Target, a nonstructural protein from unclassified Microviridae: MKHVVCAVRDSAMGAYMRPFFVPSTGMAVRSFSDEVNRKGEDNAIASHPEDYEIWHVADFDDVSGAFVSPDVGCVRLARAKDLVKEAL

Starting nanobody (VHH), numbered sequentially along the chain: QVQLQESGGGLVQAGGSLRLSCAASERIFRDYNLGWFRQAPGREREFLAQITWDGGSTYYAESVKDRTTISRDNAKNTVYLEMNNLNADDTGIYFCAAWNIFGKRKPSSANYWGQGTQVTVSS

Modelled complex:
Amino acid sequence: MKHVVCAVRDSAMGAYMRPFFVPSTGMAVRSFSDEVNRKGEDNAIASHPEDYEIWHVADFDDVSGAFVSPDVGCVRLARAKDLVKEAL
Amino acid sequence: QVQLQESGGGLVQAGGSLRLSCAASERIFRDYNLGWFRQAPGREREFLAQITWDGGSTYYAESVKDRTTISRDNAKNTVYLEMNNLNADDTGIYFCAAWNIFGKRKPSSANYWGQGTQVTVSS
């Protein structure tokens, strides 16, 4: 079975943060969108949405034990700035 | 709409144990990390335990880790908190919480909260 691995990229630093497993790329985007729009302290993504992106960086095959890159390389799933919701 | 519902609170004798349940909606249970906070009278909510959406990791507050277990039952969309060797300082309202995979283990990071269940520890 293959497990989706994502990472947040800090585009100002040009680096990926520590990767993590997600149920799906769709859930990763939904969770990232929720975090971008969460009011509260200790939220760098919401504070600087222009600097953060969510990426699909690998799949983990639990039969072989291998991390495998997506066929086209890492895929940007969304930019935080594009997920910011305007107040109504 | 109730997204998280706690049960299993009540009166417990000192030295005893509690077992709380948190029933979650299918979507919340599938996609969110789930866990527990508590609030004693006059105090702030404190983190107790969290289990990840896939059940792969558990986290405990240092103050309770030696007597606390969090677990999940995927068939029932339910998370459990067990805590042993209770004392009067464990009295309070116990809240189930859900947070996305980016949330810190703090009240301000929680996306969803249950209504809470009262636990009272008597001597």

All structures and binding effects described here are computed, and none has been measured.

## Mutant 1: F102L/S109T

In the nanobody's CDR3, Phe102 becomes a smaller, aliphatic leucine and Ser109 gains a methyl group. The starting design, which serves as the working design, has no reliable placement on the target, so neither residue has known partners. The mutant ranks worse. Its position is also uncertain, leaving no contacts to explain the drop.

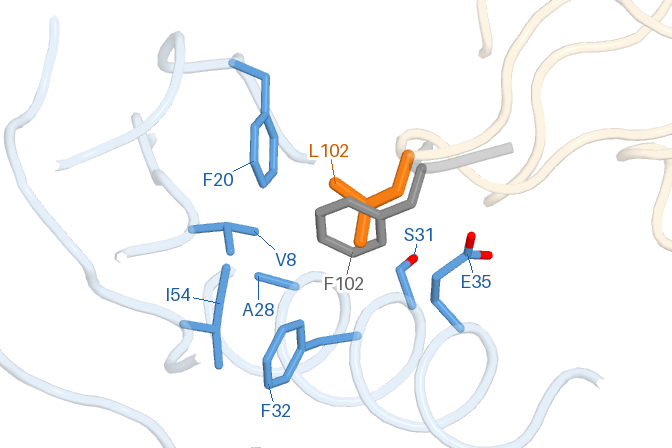
F102L with the old side chain in gray, the new one in orange and target residues in blue, including Phe20, Phe32 and Ile54. Here and below, any dashes link polar atoms that lie close in one sampled model; the text follows the consensus of the predictions, so the two can differ.

## Mutant 2: R30Y/N100S/S108L

The nanobody trades a positive charge in CDR1 for tyrosine, while CDR3 gets a shorter polar residue at 100 and a hydrophobic one at 108. None of the old residues has a defined contact. Predicted binding is weaker. The complex stays unresolved, and the three effects cannot be separated.

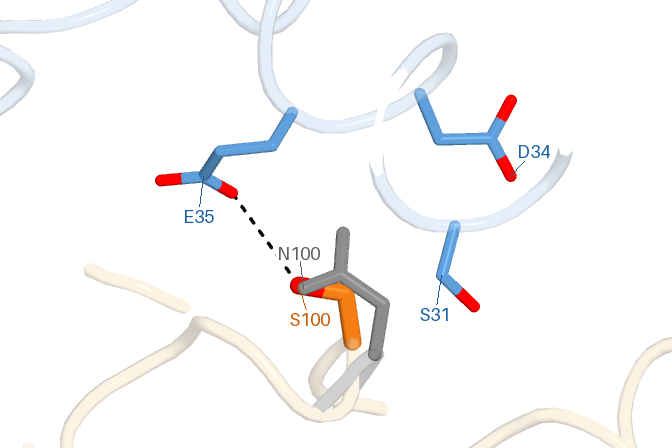
N100S with target Ser31, Asp34 and Glu35.

## Mutant 3: I101P/K106E/S109Y

Three CDR3 residues without established partners change: proline constrains the backbone at 101, the charge at 106 reverses, and 109 becomes aromatic. This is a poorer predicted binder. It settles into no dependable binding mode, so the cause is unknown.

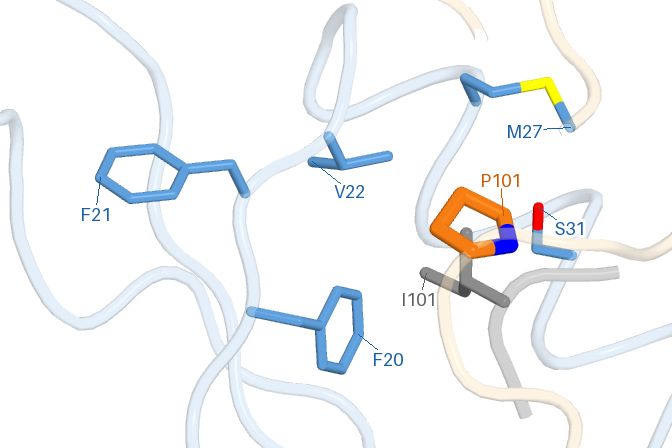
I101P with target Phe20, Phe21, Val22, Met27 and Ser31.

## Mutant 4: N100W

Asn100 in CDR3, whose contacts are undetermined, is replaced by a bulky tryptophan. The mutation is expected to reduce affinity. It acts alone, so this position may tolerate a large ring poorly, though the model is too uncertain to show why.

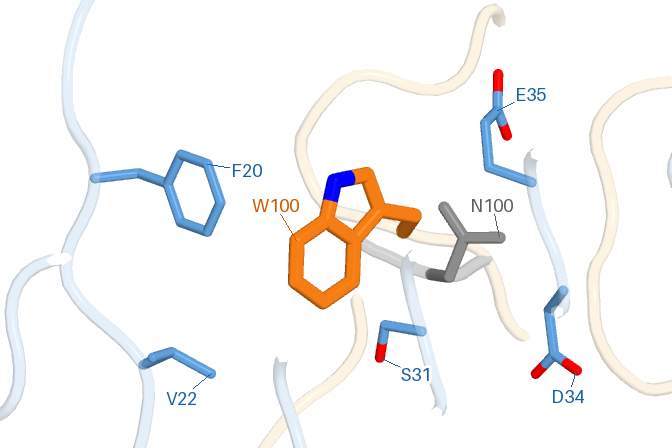
N100W with target Phe20, Val22, Ser31, Asp34 and Glu35.

## Mutant 5: Y32V/N111M

Valine removes the ring and hydroxyl of CDR1 Tyr32, and methionine replaces the amide of CDR3 Asn111. Neither original has an assignable contact. The pair ranks worse. Both mutations remove hydrogen-bonding groups, but without a trustworthy complex it is unclear whether that matters.

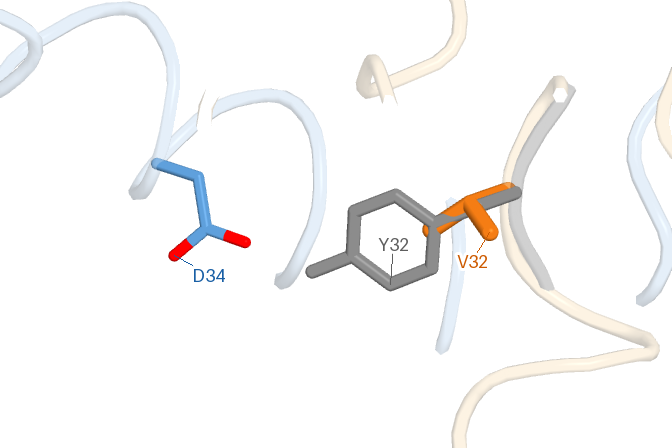
Y32V with target Asp34.

## Mutant 6: F102N/S108A/N111S

In CDR3, an amide replaces the ring at 102, Ser108 loses its hydroxyl and Asn111 shortens to serine. What the old side chains touch is unknown. Predicted binding weakens, and the placement remains too doubtful to suggest a reason.

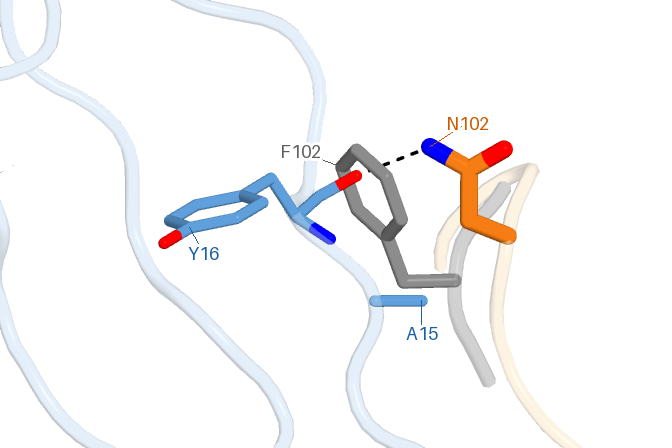
F102N with target Ala15 and Tyr16, the old binder laid onto the new pose.

## Mutant 7: D31E

Asp31 in CDR1, with no identified partner, grows by one methylene and keeps its negative charge. The mutant ranks about level with the working design and is not adopted.

The model does now give definite contacts: nanobody Glu31 lies against target Met27 and forms a salt bridge with target Arg30, both in a helix. A carboxylate suits that arginine, although the pairing brings no clear predicted gain here.

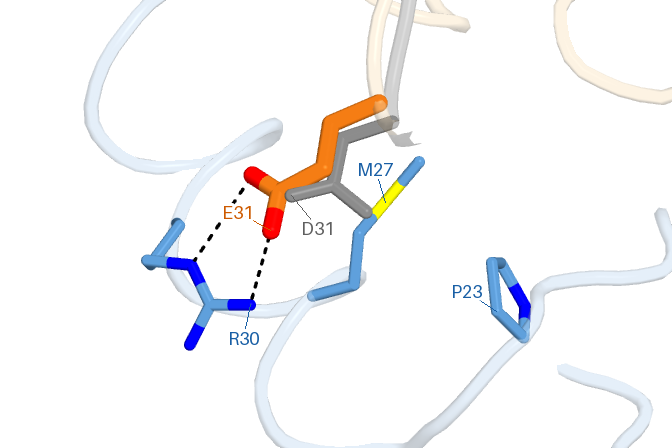
D31E with target Pro23, Met27 and Arg30.

## Mutant 8: G103S/S109E/N111D

CDR3 loses a flexible glycine and gains two negative charges, at positions with no known contacts in the working design. These mutations are expected to reduce affinity. No credible arrangement emerges to distinguish an effect of charge from one of loop shape.

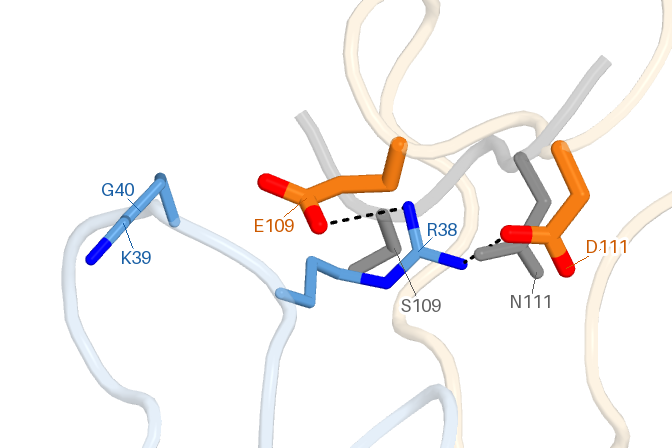
S109E and N111D with target Arg38, Lys39 and Gly40.

## Mutant 9: F102Y/S108Y

Tyrosine enters CDR3 twice, adding only a hydroxyl to Phe102 but considerable bulk to Ser108. Neither old residue can be located against the target. The result is a poorer predicted binder, still without a settled orientation, and either mutation could be responsible.

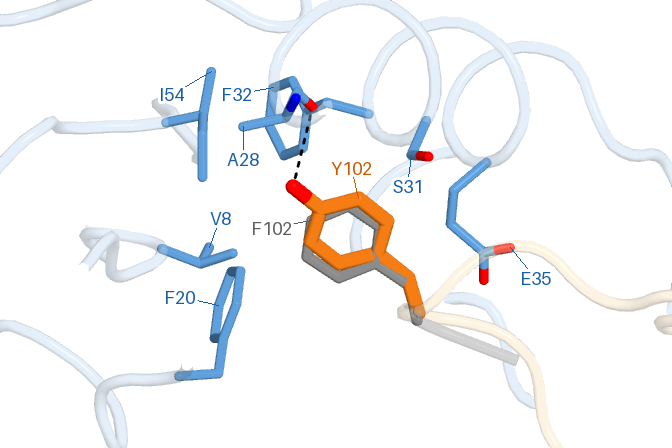
F102Y with target Val8, Phe20, Ala28, Ser31, Phe32, Glu35 and Ile54.

## Mutant 10: R30H/F102V

Nanobody Arg30 in CDR1 becomes a shorter, mostly neutral histidine, and Phe102 in CDR3 a small, branched valine. Both start without defined partners. The mutant ranks worse, with no reliable contacts to account for it.

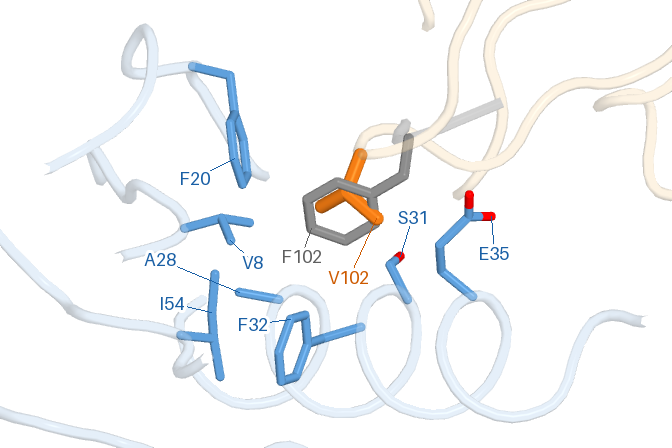
F102V with target residues including Val8, Phe20, Phe32 and Ile54.

## Mutant 11: D31P/F102Y/S108I

Proline replaces the acid at CDR1 position 31, while CDR3 takes tyrosine at 102 and isoleucine at 108. The original contacts are unresolved. Predicted binding is weaker. Proline cannot make the salt bridge seen with Glu31, but this uncertain model cannot tie the loss to any one mutation.

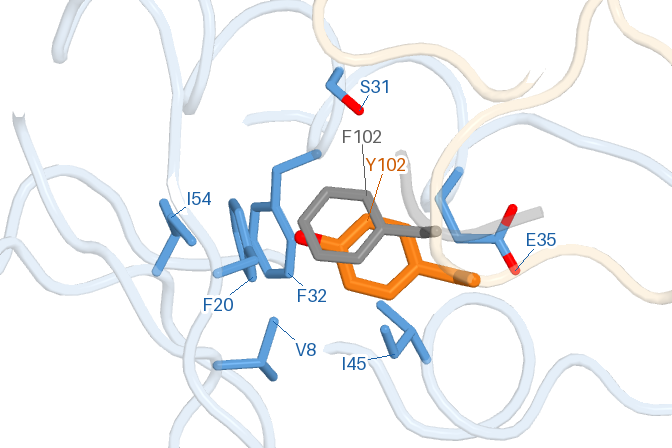
F102Y with target residues including Phe20, Phe32, Ile45 and Ile54.

## Mutant 12: F102D/K106E/S108D

Three acids enter CDR3, replacing an aromatic, a basic and a small polar residue, none with established contacts. The mutant is a poorer predicted binder and finds no convincing site, so the reason stays open. The working design is still the starting sequence.

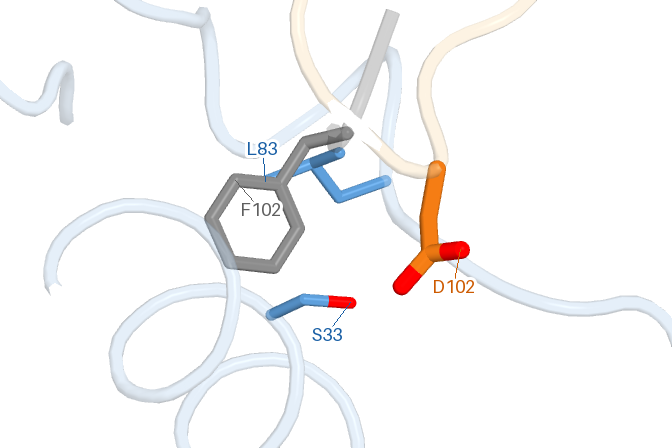
F102D with target Ser33 and Leu83, the old binder laid onto the new pose.

## Mutant 13: W53F/N100T

Trp53 in CDR2 shrinks to phenylalanine, and Asn100 in CDR3 becomes a branched threonine. Neither has known partners beforehand. The modelled interface improves greatly, and this mutant becomes the working design.

The nanobody now has a well-defined position. Its Phe53 rests on target Pro23 and Met27, a nonpolar surface suited to a phenyl ring. Its Thr100 sits against target Asp34 and Glu35 on the helix and hydrogen-bonds to Glu35.

Threonine offers both a hydroxyl and a methyl group in little space, which may explain why it fits here. Tryptophan at 100 ranked worse, as did serine alongside other mutations. Neither W53F nor N100T is tested alone, however, so they share the credit.

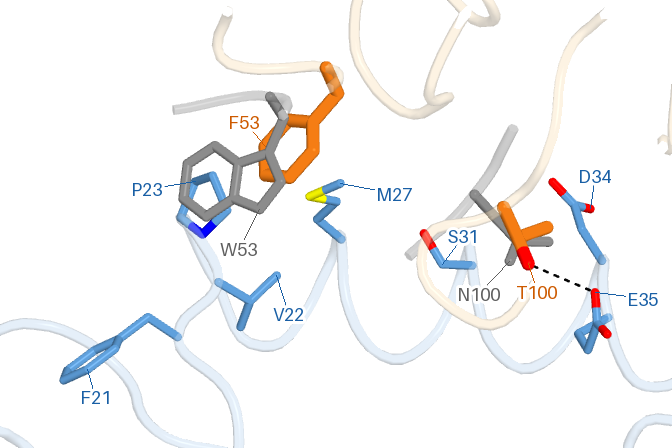
W53F and N100T with target residues including Pro23, Met27, Asp34 and Glu35.

## Mutant 14: N111H

In the working design, CDR3 Asn111 lies against Arg38 in a target loop. Histidine puts a polar ring in its place. The mutation is expected to enhance affinity and is carried forward.

His111 keeps the contact with Arg38 and also reaches target Asp34. The ring probably covers more of this charged surface than the amide does while remaining polar enough to suit it.

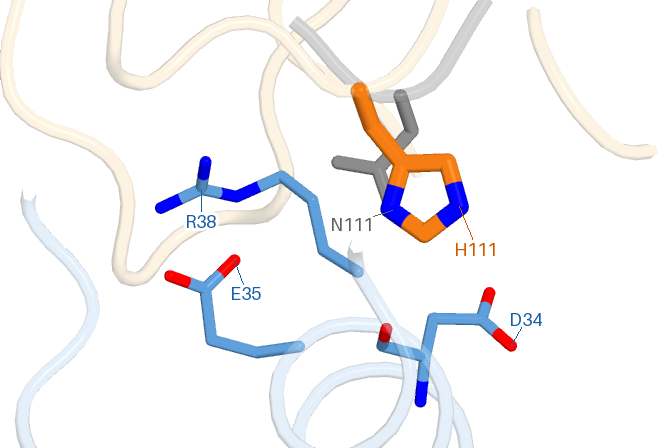
N111H with target Asp34, Glu35 and Arg38.

## Mutant 15: F102Y

CDR3 Phe102 occupies a largely hydrophobic pocket formed by the target's strand residues Val8 and Ile54, loop residue Phe20, and helix residues Ser31, Phe32 and Glu35. Tyrosine adds a hydroxyl to its ring. Predicted binding is essentially unchanged, and the working design keeps phenylalanine.

Tyr102 preserves these contacts and adds a hydrogen bond to the backbone of target Ala28. That bond may only repay the cost of taking the hydroxyl out of water.

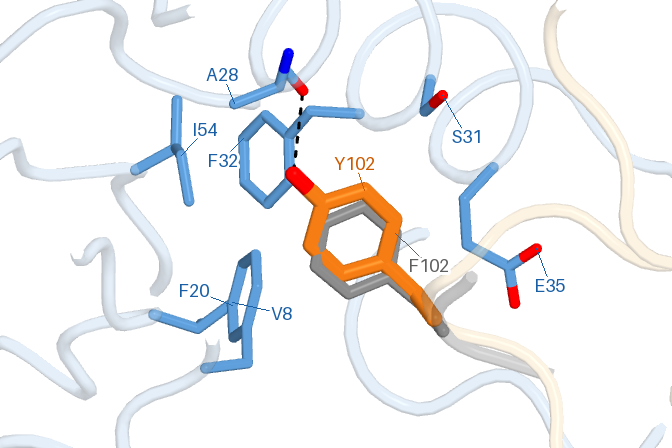
F102Y with target residues including Phe20, Ala28, Phe32 and Ile54.

## Mutant 16: F102L/S109W

Leucine replaces the pocket-filling Phe102, and tryptophan replaces CDR3 Ser109, which makes a backbone hydrogen bond with target Arg38. The modelled interface deteriorates sharply, and both mutations are dropped.

Leu102 still touches target Val8, Phe20, Phe32 and Glu35 but loses Ser31 and Ile54. Trp109 gives up the backbone bond, lying instead against target Glu35, Arg38 and Asp42 and hydrogen-bonding to Asp42. Elsewhere, nanobody Ile101 gains target Val22, while Thr100 loses its packing against Asp34 and Glu35.

An underfilled pocket, a loop shifted by the bulky tryptophan, or both could explain the result. The new contacts evidently do not make up for those lost.

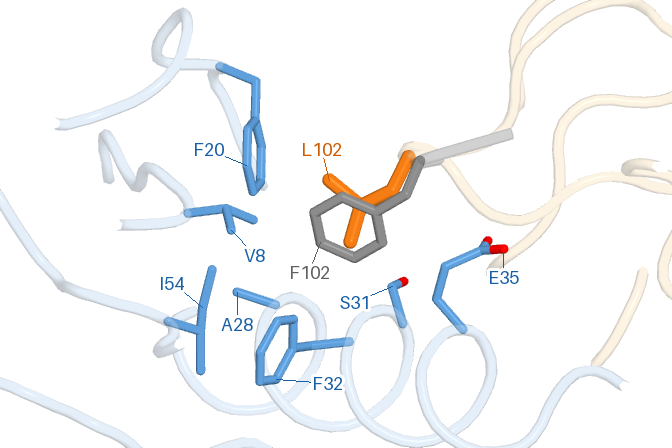
F102L with target residues including Phe20, Ser31, Phe32 and Ile54.

## Mutant 17: D31E/S57A/F102Y

Nanobody Asp31, now touching target Met27 and salt-bridged to target Arg30, lengthens to glutamate. CDR2 Ser57, which has no persistent contact, becomes alanine, and Phe102 in the pocket becomes tyrosine. This combination ranks better and becomes the working design.

Glu31 keeps both of its partners, Ala57 makes no lasting contact, and Tyr102 again adds the bond to the target's Ala28 backbone. Nanobody Arg27 also comes close to target Arg30, a potentially repulsive pairing.

The contacts do not clearly explain the gain. F102Y alone was neutral, as was D31E in the starting sequence, and S57A is never isolated. Small effects may add up, but no single mutation can be credited.

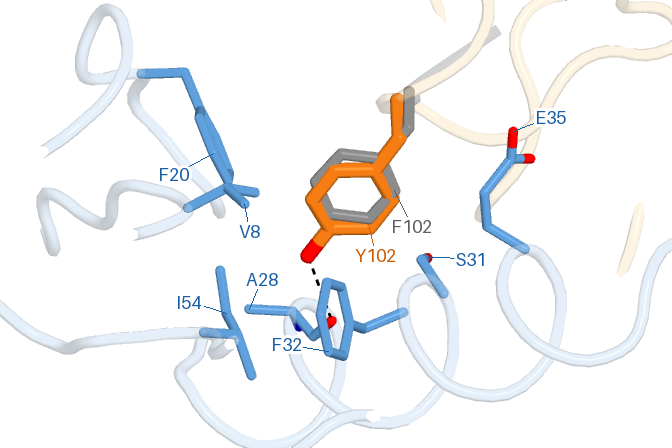
F102Y with target residues including Val8, Phe20, Ala28 and Phe32.

## Mutant 18: F53P/Y102F

Proline replaces CDR2 Phe53, which rests on target Pro23 and Met27. Tyr102, filling the pocket and bonded to target Ala28, returns to phenylalanine. The mutant is a poorer predicted binder and is set aside.

Pro53 has no stable contact with the target, while Phe102 retains the pocket packing without the hydrogen bond. Since phenylalanine and tyrosine ranked alike in mutant 15, the change at 53 is the likelier cause, although it is not tested separately.

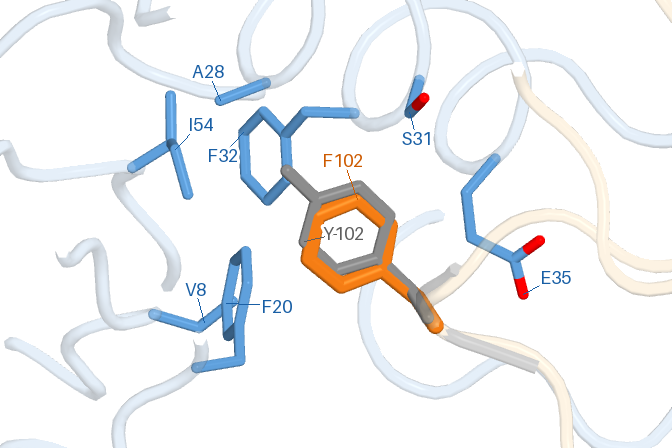
Y102F with target residues including Phe20, Ala28, Phe32 and Ile54.

## The resulting design

Mutant 17 is the best overall, carrying D31E/W53F/S57A/N100T/F102Y/N111H. It ranks far better than the starting nanobody, and its interface is predicted with confidence.

Final sequence: QVQLQESGGGLVQAGGSLRLSCAASERIFREYNLGWFRQAPGREREFLAQITFDGGATYYAESVKDRTTISRDNAKNTVYLEMNNLNADDTGIYFCAAWTIYGKRKPSSAHYWGQGTQVTVSS

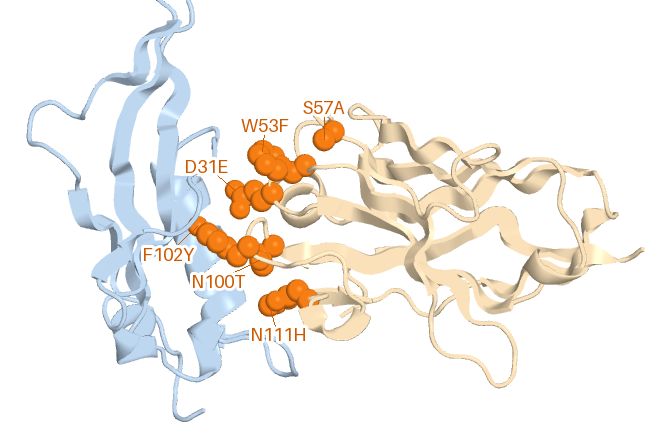
The final complex, with the target in pale blue, the binder in pale orange and side chains that differ from the start as orange spheres.

## What the predictions favor

The predictions favor an aromatic ring at nanobody position 102, filling the pocket around target Val8, Phe20, Phe32 and Ile54. Phenylalanine and tyrosine serve about equally. Beside it, nanobody Ile101 covers target Phe20 and Ser31. The largest gain pairs phenylalanine at 53, over target Pro23 and Met27, with a compact threonine at 100 that hydrogen-bonds to target Glu35.

The charged surface nearby is met by polar side chains. An acid at nanobody position 31 pairs with target Arg30. Target Asp34 takes a salt bridge from nanobody Arg27 and a hydrogen bond from Tyr32, and histidine at 111 spans Asp34 and Arg38. Nanobody Ser108 and Ser109 make backbone hydrogen bonds with target Arg38, and Ser108 also bonds to Asp42.

The predictions argue against tryptophan at 100. They also discourage nonaromatic residues at 102, proline at 53 and replacing the serines at 108 and 109, although those lessons are less certain because each comes from mutants with several changes.